# Nanobody variants against a bacterial RovC-like DNA-binding domain

The starting design is a 122-residue nanobody (VHH), modelled with all three complementarity-determining regions (CDRs) and part of its framework against a mostly helical surface. Its target is a bacterial T6SS transcription factor RovC-like DNA binding domain-containing protein, possibly represented here by a single domain. All structures and outcomes are computational predictions, with no experimental measurements behind them.

Target sequence: MSRSGFKDSPPLTERVNAYDEAHLATYLRLLDAAEEGADWREVVKIVFGLDADADPLRAKHMHDSHLARARWMTEHGYRHLLQPRMQ

Starting nanobody: QVQLQESGGGLVQPGGSLRLSCAASGFTSGIFFMFWVRQAPGEGREWVSVIFVRIGRTYYADSVKGRFTIARDNVKNTLYLLMDSLKSDDTAVYYCAALKLEGPGEDVSIHWGQGTQVTVSS

This is the structural model for those sequences.
């Protein structure tokens, strides 16, 4: 897995994984954009470098799956980030 | 680069209240969340409360839920922990911390304050 590369969707594991840790900046940007009510087409261009018009199904899937994982981070995954770093 | 300074600790009686403050200075951009951790003598660190600074979502450890409130003043870059109904087992050093993205393509890091002592006598 490349730290600079994006998968079409994040690996869905019960704990924070290496992909999550490498893409925390991406998750933060997605959460910010969702709070601001930004258009997902603009978000995928800015965050992922994708042209939503060229492949709209893949772009929307990529946006929605990463945003869902980012929300999971605020609800569950944050504990996994705290525990190792507190020791 | 980022510096965290806690204040507001002290000696208080059981059932009392305290407000801890944590002033953030330096380069504070990229902070993902801020949190309070405590450490009682002879024990490991225990997270107390966290706030996701952009969306304002907050979470609490079960041991403090309903008694402690985390809040942030974005203008002053100051994090607070409002502690009510204090008990003797809340006695600990309380640390302010921030999980921050250091720059483009960099990993996250945790920045720690120096800690402030809270003592609940009983």
């Amino acid at each position: 897995m490349s730290r600079s590369g994006f998968k079409d969707s994040p690996p869905l594991t019960e704990r924070v994984n290496a992909y999550d840790e490498a893409h925390l900046a991406t998750y933060l940007r997605l959460l910010d954009a969702a709070e601001e009510g930004a258009d997902w087409r603009e978000v995928v261009k800015i965050v992922f470098g994708l042209d939503a018009d060229a492949d709209p199904l893949r772009a929307k899937h990529m946006h929605d799956s990463h945003l869902a994982r980012a929300r999971w981070m605020t609800e569950h995954g944050y504990r996994h980030l705290l525990q190792p770093r507190m020791q | 680069q980022v510096q965290l300074q806690e204040s507001g600790g002290g000696l208080v009686q059981p059932g009392g209240s305290l407000r801890l403050s944590c002033a953030a200075s330096g380069f504070t951009s990229g902070i993902f969340f801020m949190f309070w951790v405590r450490q009682a003598p002879g024990e490991g660190r225990e997270w107390v409360s966290v706030i996701f600074v952009r969306i304002g979502r907050t979470y609490y450890a079960d041991s403090v839920k309903g008694r402690f409130t985390i809040a942030r003043d974005n203008v002053k870059n100051t994090l607070y922990l409002l502690m009510d109904s204090l008990k003797s087992d809340d006695t600990a050093v309380y640390y302010c911390a921030a999980l921050k993205l250091e720059g483009p393509g960099e990993d996250v890091s945790i920045h720690w304050g120096q800690g402030t002592q809270v003592t609940v006598s009983s």

Residues are numbered sequentially along each chain, without an antibody numbering scheme. In CDR1, Phe32 lies against target Leu24 and Leu28, and Phe33 against target Leu81 and Leu82. CDR2 brings Phe52 and Tyr59 to target Thr74 and Tyr78, while its Arg54 and Arg57 form salt bridges with target Asp32 and Glu75, respectively. CDR3 Leu101 meets target Leu24, Ala25 and Leu28, and several framework side chains gather around target Met86.

## 1. p.Phe52Asn

The CDR2 mutant p.Phe52Asn ranks about level with the starting design, which remains the current lead. The small, polar asparagine gives up the ring's contacts with target Thr74 and Tyr78, and the nanobody shifts. New contacts, including framework Trp47 with target Tyr78 and Trp112 with target Leu82, may offset the loss.

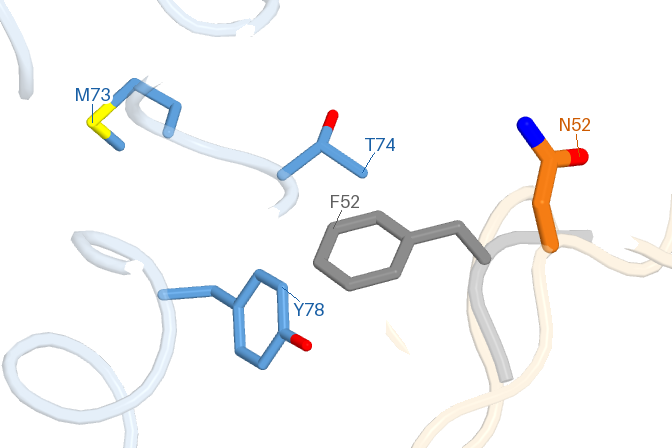
Binder p.Phe52Asn, with the old side chain in gray, the new one in orange, and target Met73, Thr74 and Tyr78 in blue. Throughout, dashed lines are the polar contacts of just the one model drawn; the text goes by what most predictions agree on, which may be fewer bonds.

## 2. p.Phe33Ile

In CDR1, p.Phe33Ile ranks far better and becomes the current lead. Phenylalanine lay against target Leu81 and Leu82, whereas isoleucine meets target Leu28. Binder Phe52 also reaches that leucine, and binder Phe32 gains contact with target Asp32. The compact, branched side chain probably lets these loops settle more closely around a hydrophobic spot on the helix.

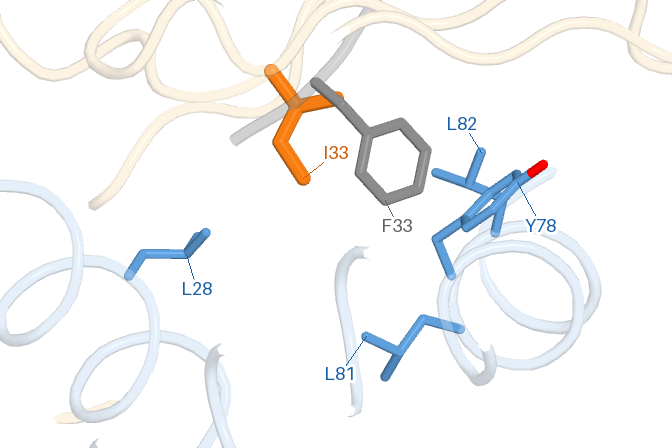
Binder p.Phe33Ile with target Leu28, Tyr78, Leu81 and Leu82.

## 3. p.Gly105Asp/p.Ile110Met

The calculation disfavors the CDR3 pair p.Gly105Asp/p.Ile110Met. Methionine keeps isoleucine's contact with target Arg85, but aspartate loses the hydrogen bond between the glycine backbone and target Arg29 and finds no lasting partner. The loop may need glycine's flexibility to present its backbone, although the effects of the two mutations cannot be separated.

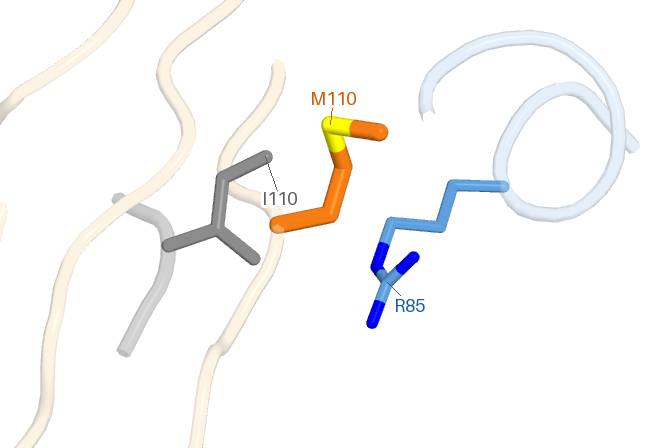
Binder p.Ile110Met beside target Arg85.

## 4. p.Glu106Asp/p.Val108Leu

Also in CDR3, p.Glu106Asp/p.Val108Leu ranks worse than the current lead. Glutamate formed hydrogen bonds with the backbone of target Ala25 and Thr26 and with the Thr26 side chain. The shorter aspartate trades these for a salt bridge with target Arg29, while leucine gains contact with target Leu24 and Leu28. The lost hydrogen bonds may outweigh those gains, but either mutation could be responsible.

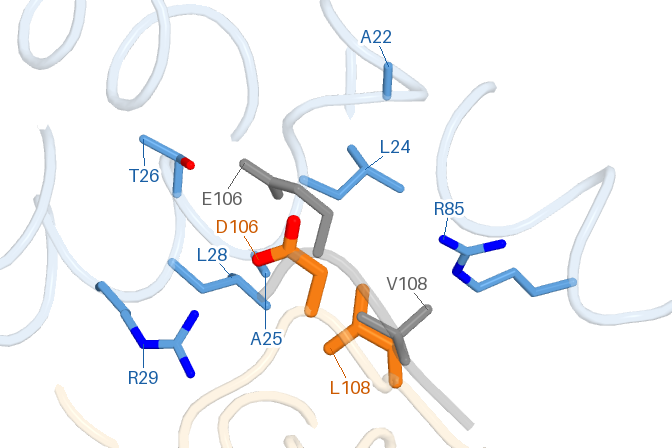
Binder p.Glu106Asp/p.Val108Leu among target residues including Leu24, Ala25, Thr26, Leu28 and Arg29.

## 5. p.Leu101Tyr/p.Glu106Trp

The mutant p.Leu101Tyr/p.Glu106Trp is strongly disfavored. It cannot be placed reliably on the target, so its contacts are unknown. In the current lead, CDR3 Leu101 rests against target Ala25 and Arg29, and Glu106 hydrogen-bonds to target Ala25 and Thr26. Bulky aromatics plausibly crowd this site and disrupt its polar contacts.

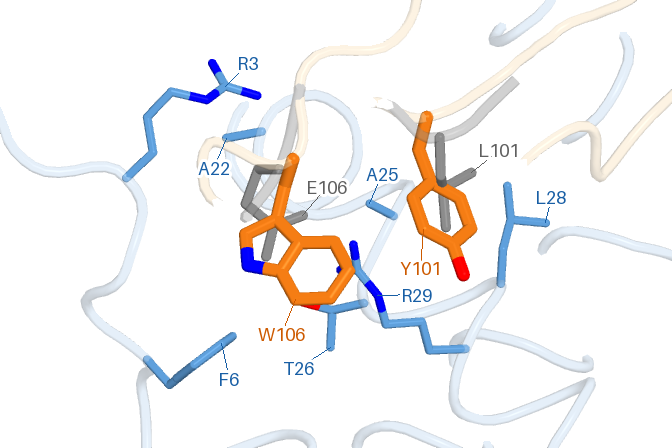
Binder p.Leu101Tyr/p.Glu106Trp laid onto the earlier design's pose, near target Ala22, Ala25, Thr26, Leu28 and Arg29.

## 6. p.Leu101Met

With p.Leu101Met in CDR3, the design ranks worse. Methionine retains leucine's contacts with target Ala25 and Arg29 and adds Leu28. However, binder Ile33 and Phe52 lose target Leu28, and binder Ile55 loses target Leu31. In this background, the longer side chain may gain its contact at the expense of the neighboring loops.

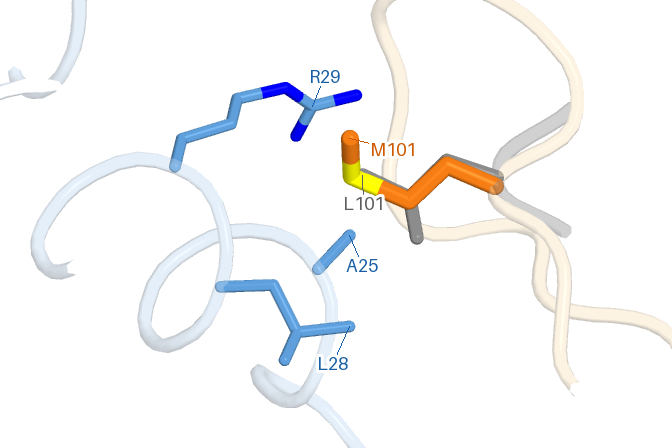
Binder p.Leu101Met with target Ala25, Leu28 and Arg29.

## 7. p.Phe52Tyr

The CDR2 mutation p.Phe52Tyr ranks far worse. The ring still meets target Thr74 and Tyr78 but no longer Leu28, and framework Val37 and Trp47 lose contact with target Met86. Since tyrosine differs only by a hydroxyl, a likely cause is that this largely nonpolar site accommodates the extra polar group poorly.

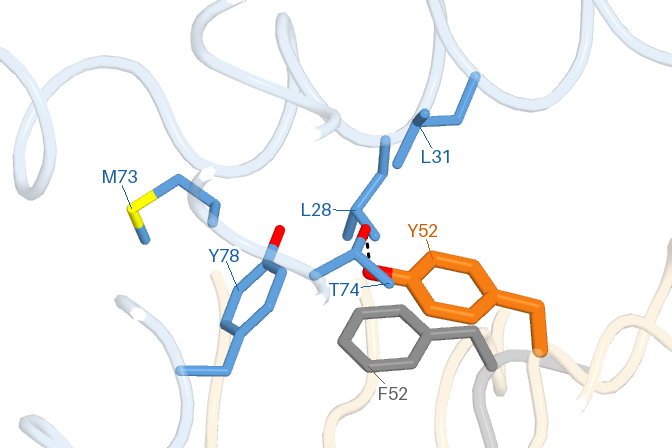
Binder p.Phe52Tyr with target Leu28, Leu31, Met73, Thr74 and Tyr78.

## 8. p.Phe52Asn

Now made alongside binder Ile33, p.Phe52Asn is strongly disfavored by the calculation. It removes the ring that spans target Leu28, Thr74 and Tyr78, and no dependable binding arrangement emerges. The same mutation was neutral in the starting design, which suggests that the interface has come to rely on Phe52 since the CDR1 change.

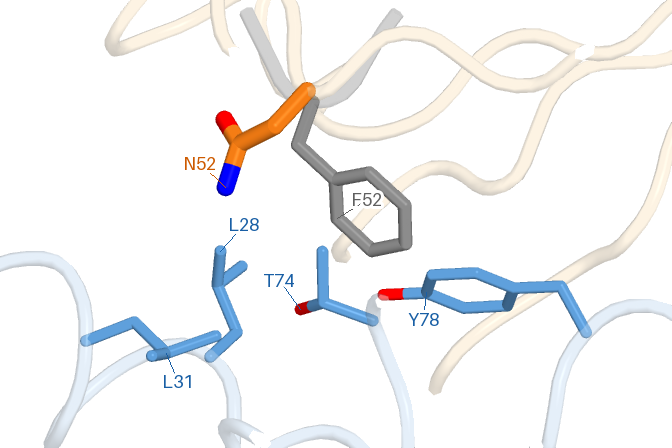
Binder p.Phe52Asn with target Leu28, Leu31, Thr74 and Tyr78.

## 9. p.Val50Trp

The ranking is essentially unchanged by p.Val50Trp in CDR2, and the mutation is not kept. Valine touched target Tyr78, whereas tryptophan lies against target Arg79 and hydrogen-bonds to the backbone of Thr74. Framework Trp47 also changes partners, from target Tyr78 and Met86 to Arg79 and Gln83. This region seems to absorb the bulk by exchanging contacts of similar worth.

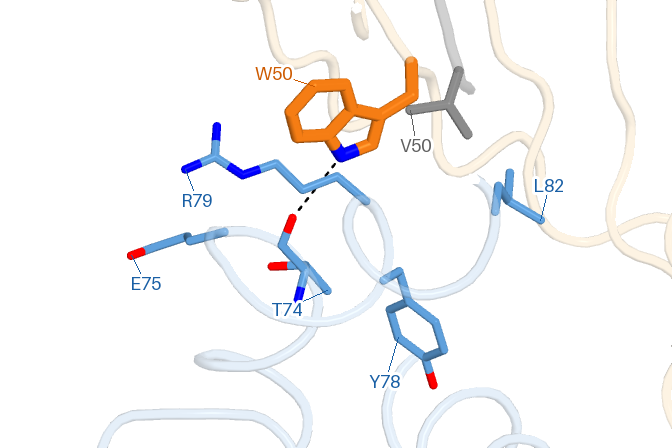
Binder p.Val50Trp with target Thr74, Glu75, Tyr78, Arg79 and Leu82.

## 10. p.Leu99Asp

The CDR3 mutant p.Leu99Asp ranks far worse. Leucine only grazes target Leu24 and Leu28, so direct contacts do little to explain the result, and the mutant's position on the target is uncertain. A charge near this hydrophobic patch may be costly to bury, or the leucine may support the shape of CDR3.

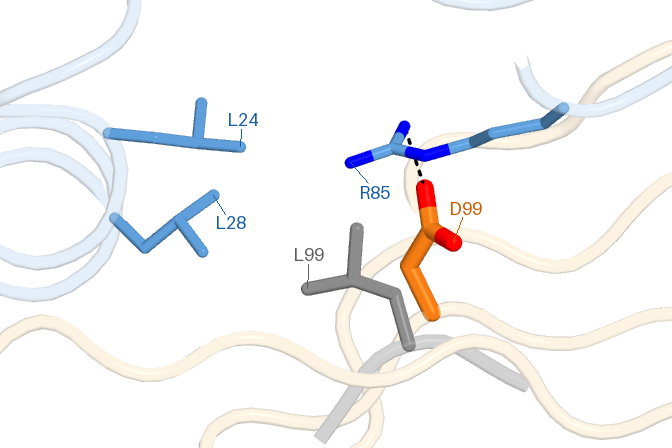
Binder p.Leu99Asp with target Leu24, Leu28 and Arg85.

## 11. p.Gly103Ser

Further along CDR3, p.Gly103Ser is disfavored. The glycine backbone hydrogen-bonds to target Arg29, while serine makes no persistent contact. Binder Glu106 gains a salt bridge with that arginine, but binder Ile33 and Phe52 lose target Leu28. Even a small side chain may alter the loop enough to disturb the wider interface.

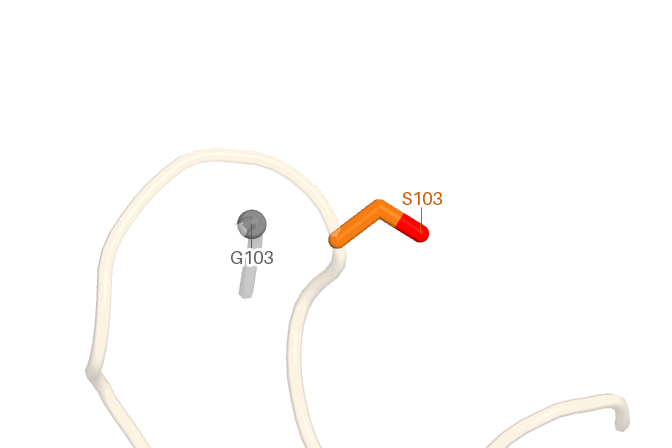
Binder p.Gly103Ser, with no target residue near enough to be drawn.

## 12. p.Phe32Arg

The calculation strongly favors p.Phe32Arg in CDR1, and this mutant becomes the current lead. Phenylalanine touched target Leu28 and Asp32. Arginine preserves the leucine contact and forms a salt bridge with the aspartate. It probably suits this boundary because its aliphatic stem can cover nonpolar surface while its charged tip pairs with the acid.

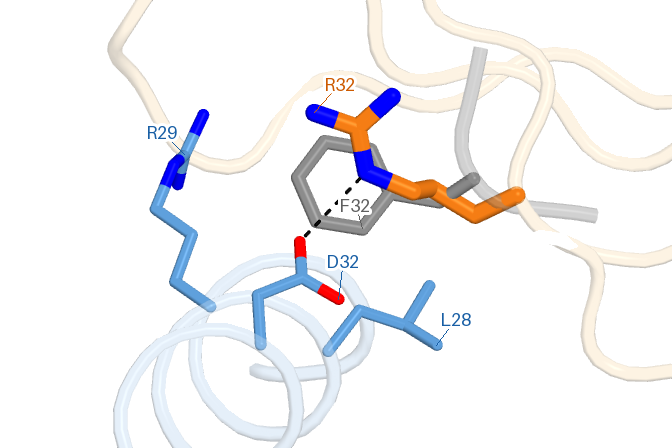
Binder p.Phe32Arg with target Leu28, Arg29 and Asp32.

## 13. p.Tyr59Ser

In CDR2, p.Tyr59Ser is neither favored nor disfavored, so the current lead stands. Tyrosine lay against target Thr74 and Glu75 and hydrogen-bonded to the threonine. Serine maintains none of this, and the other contacts are unchanged. The tyrosine's interactions therefore appear to bring little net benefit.

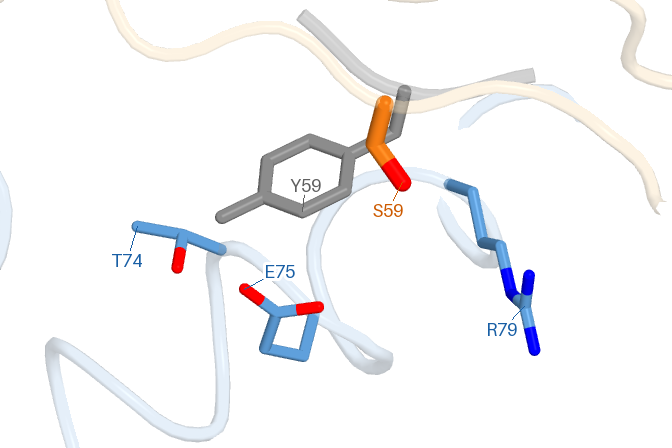
Binder p.Tyr59Ser with target Thr74, Glu75 and Arg79.

## 14. p.Leu101Trp

The mutant p.Leu101Trp ranks far worse than the current lead. The CDR3 leucine fitted against target Ala25 and Arg29, but with tryptophan the complex cannot be modelled with confidence. Together with mutant 5, which included tyrosine here, this suggests too little room for a large, rigid ring.

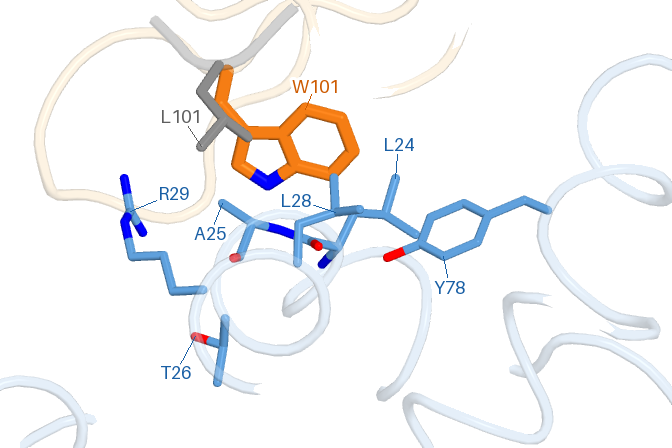
Binder p.Leu101Trp laid onto the earlier design's pose, near target Leu24, Ala25, Thr26, Leu28, Arg29 and Tyr78.

## 15. p.Arg32Val

At CDR1, p.Arg32Val is heavily disfavored. Valine still touches target Leu28 but cannot form arginine's salt bridge with target Asp32. Both valine and phenylalanine supply the nonpolar contact and rank well below arginine, which points to the charge pairing as its main advantage.

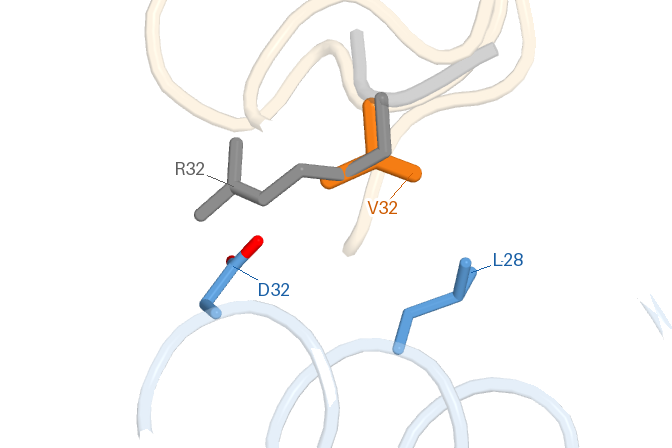
Binder p.Arg32Val with target Leu28 and Asp32.

## 16. p.Ile55Ser/p.Glu106Asp

The combination p.Ile55Ser/p.Glu106Asp ranks worse. In CDR2, serine keeps isoleucine's contact with target Glu35 but loses Leu31. In CDR3, aspartate only skims the surface and lacks glutamate's hydrogen bonds to target Thr26. Both side chains are shorter, and either loss of reach could account for the decline.

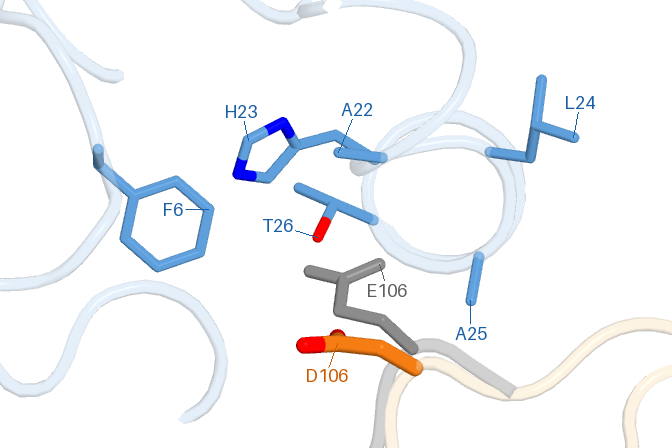
Binder p.Glu106Asp with target Phe6 and Ala22 through Thr26.

## 17. p.Arg54Asn/p.Ile55Lys

The calculation disfavors the adjacent CDR2 mutations p.Arg54Asn/p.Ile55Lys. Arginine's salt bridges with target Asp32 and Glu36 give way to a hydrogen bond from asparagine to Asp32. Lysine touches target Glu35 without forming a salt bridge and loses isoleucine's contact with target Leu31. Moving the positive charge along the loop apparently matches this surface less well, though neither mutation is tested alone.

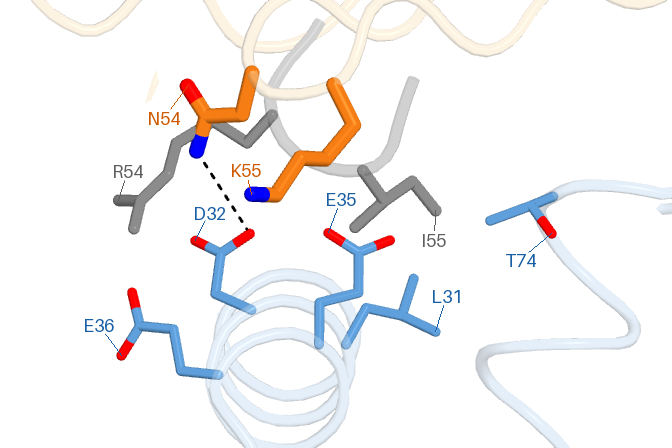
Binder p.Arg54Asn/p.Ile55Lys with target Leu31, Asp32, Glu35, Glu36 and Thr74.

## 18. p.Phe52Ile/p.Glu106Asp

With p.Phe52Ile/p.Glu106Asp, the design ranks far worse. In CDR2, isoleucine keeps target Thr74 but misses the ring's other partners, Leu28 and Tyr78. In CDR3, aspartate again lacks the hydrogen bonds to target Thr26. The drop exceeds that of the other Asp106 mutants, hinting at a substantial cost for losing the ring without isolating it.

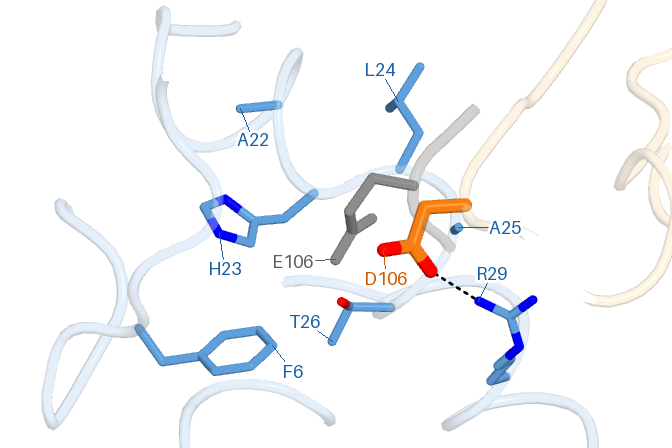
Binder p.Glu106Asp with target Phe6, Ala22 through Thr26, and Arg29.

## 19. p.Tyr59Phe/p.Leu101Met

The pair p.Tyr59Phe/p.Leu101Met ranks better and becomes the current lead. In CDR2, phenylalanine stays against target Thr74 and Glu75 without tyrosine's hydrogen bond. In CDR3, methionine adds target Leu28 to leucine's contacts with Ala25 and Arg29. Methionine alone ranked worse in mutant 6, so the added contact is not a sufficient explanation. The gain could reflect Phe59, the combination, or a background that now includes binder Arg32.

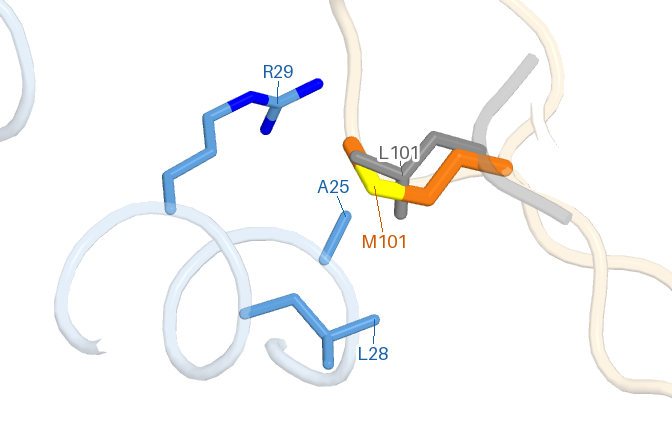
Binder p.Leu101Met beside target Ala25, Leu28 and Arg29.

## The final design

Mutant 19 is the best design overall and ranks far better than the start, with a confidently predicted interface. It carries p.Phe32Arg/p.Phe33Ile/p.Tyr59Phe/p.Leu101Met.

Final sequence: QVQLQESGGGLVQPGGSLRLSCAASGFTSGIRIMFWVRQAPGEGREWVSVIFVRIGRTFYADSVKGRFTIARDNVKNTLYLLMDSLKSDDTAVYYCAALKMEGPGEDVSIHWGQGTQVTVSS

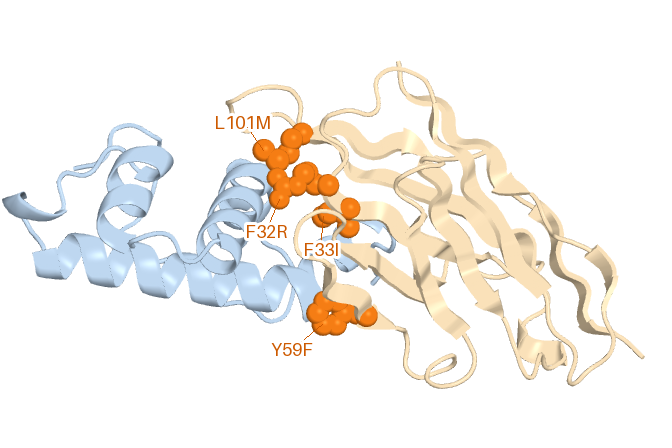
The whole final complex, with the target in pale blue, the binder in pale orange, and side chains that differ from the start as orange spheres.

## What this target wants from a binder

The predictions favor nonpolar cover over target Leu28 and Tyr78, bordered by positive charge facing target Asp32 and Glu36. The clearest gains come from binder Ile33, a compact hydrophobic residue, and Arg32, which combines nonpolar contact with a salt bridge. Once Ile33 is present, binder position 52 strongly prefers phenylalanine. Binder Arg54 and Ile55 appear to extend this pattern, although the evidence comes only from paired mutations.

In CDR3, the predictions favor keeping Leu99, the glycines at 103 and 105 whose backbones meet target Arg29, and a glutamate at 106 long enough to reach target Thr26. Support for Gly105 and Glu106 likewise rests on pairs. Binder position 101 suits a nonaromatic hydrophobic side chain, with leucine or methionine depending on context, while positions 50 and 59 are more tolerant.

The changes to avoid in the binder, according to these predictions, are large rings at 101, an acid at 99, loss of the positive charge at 32, shortening at 106, and polar groups at 52 alongside Ile33. A mutation's effect can change with its background, so it is worth reassessing after other positions have changed.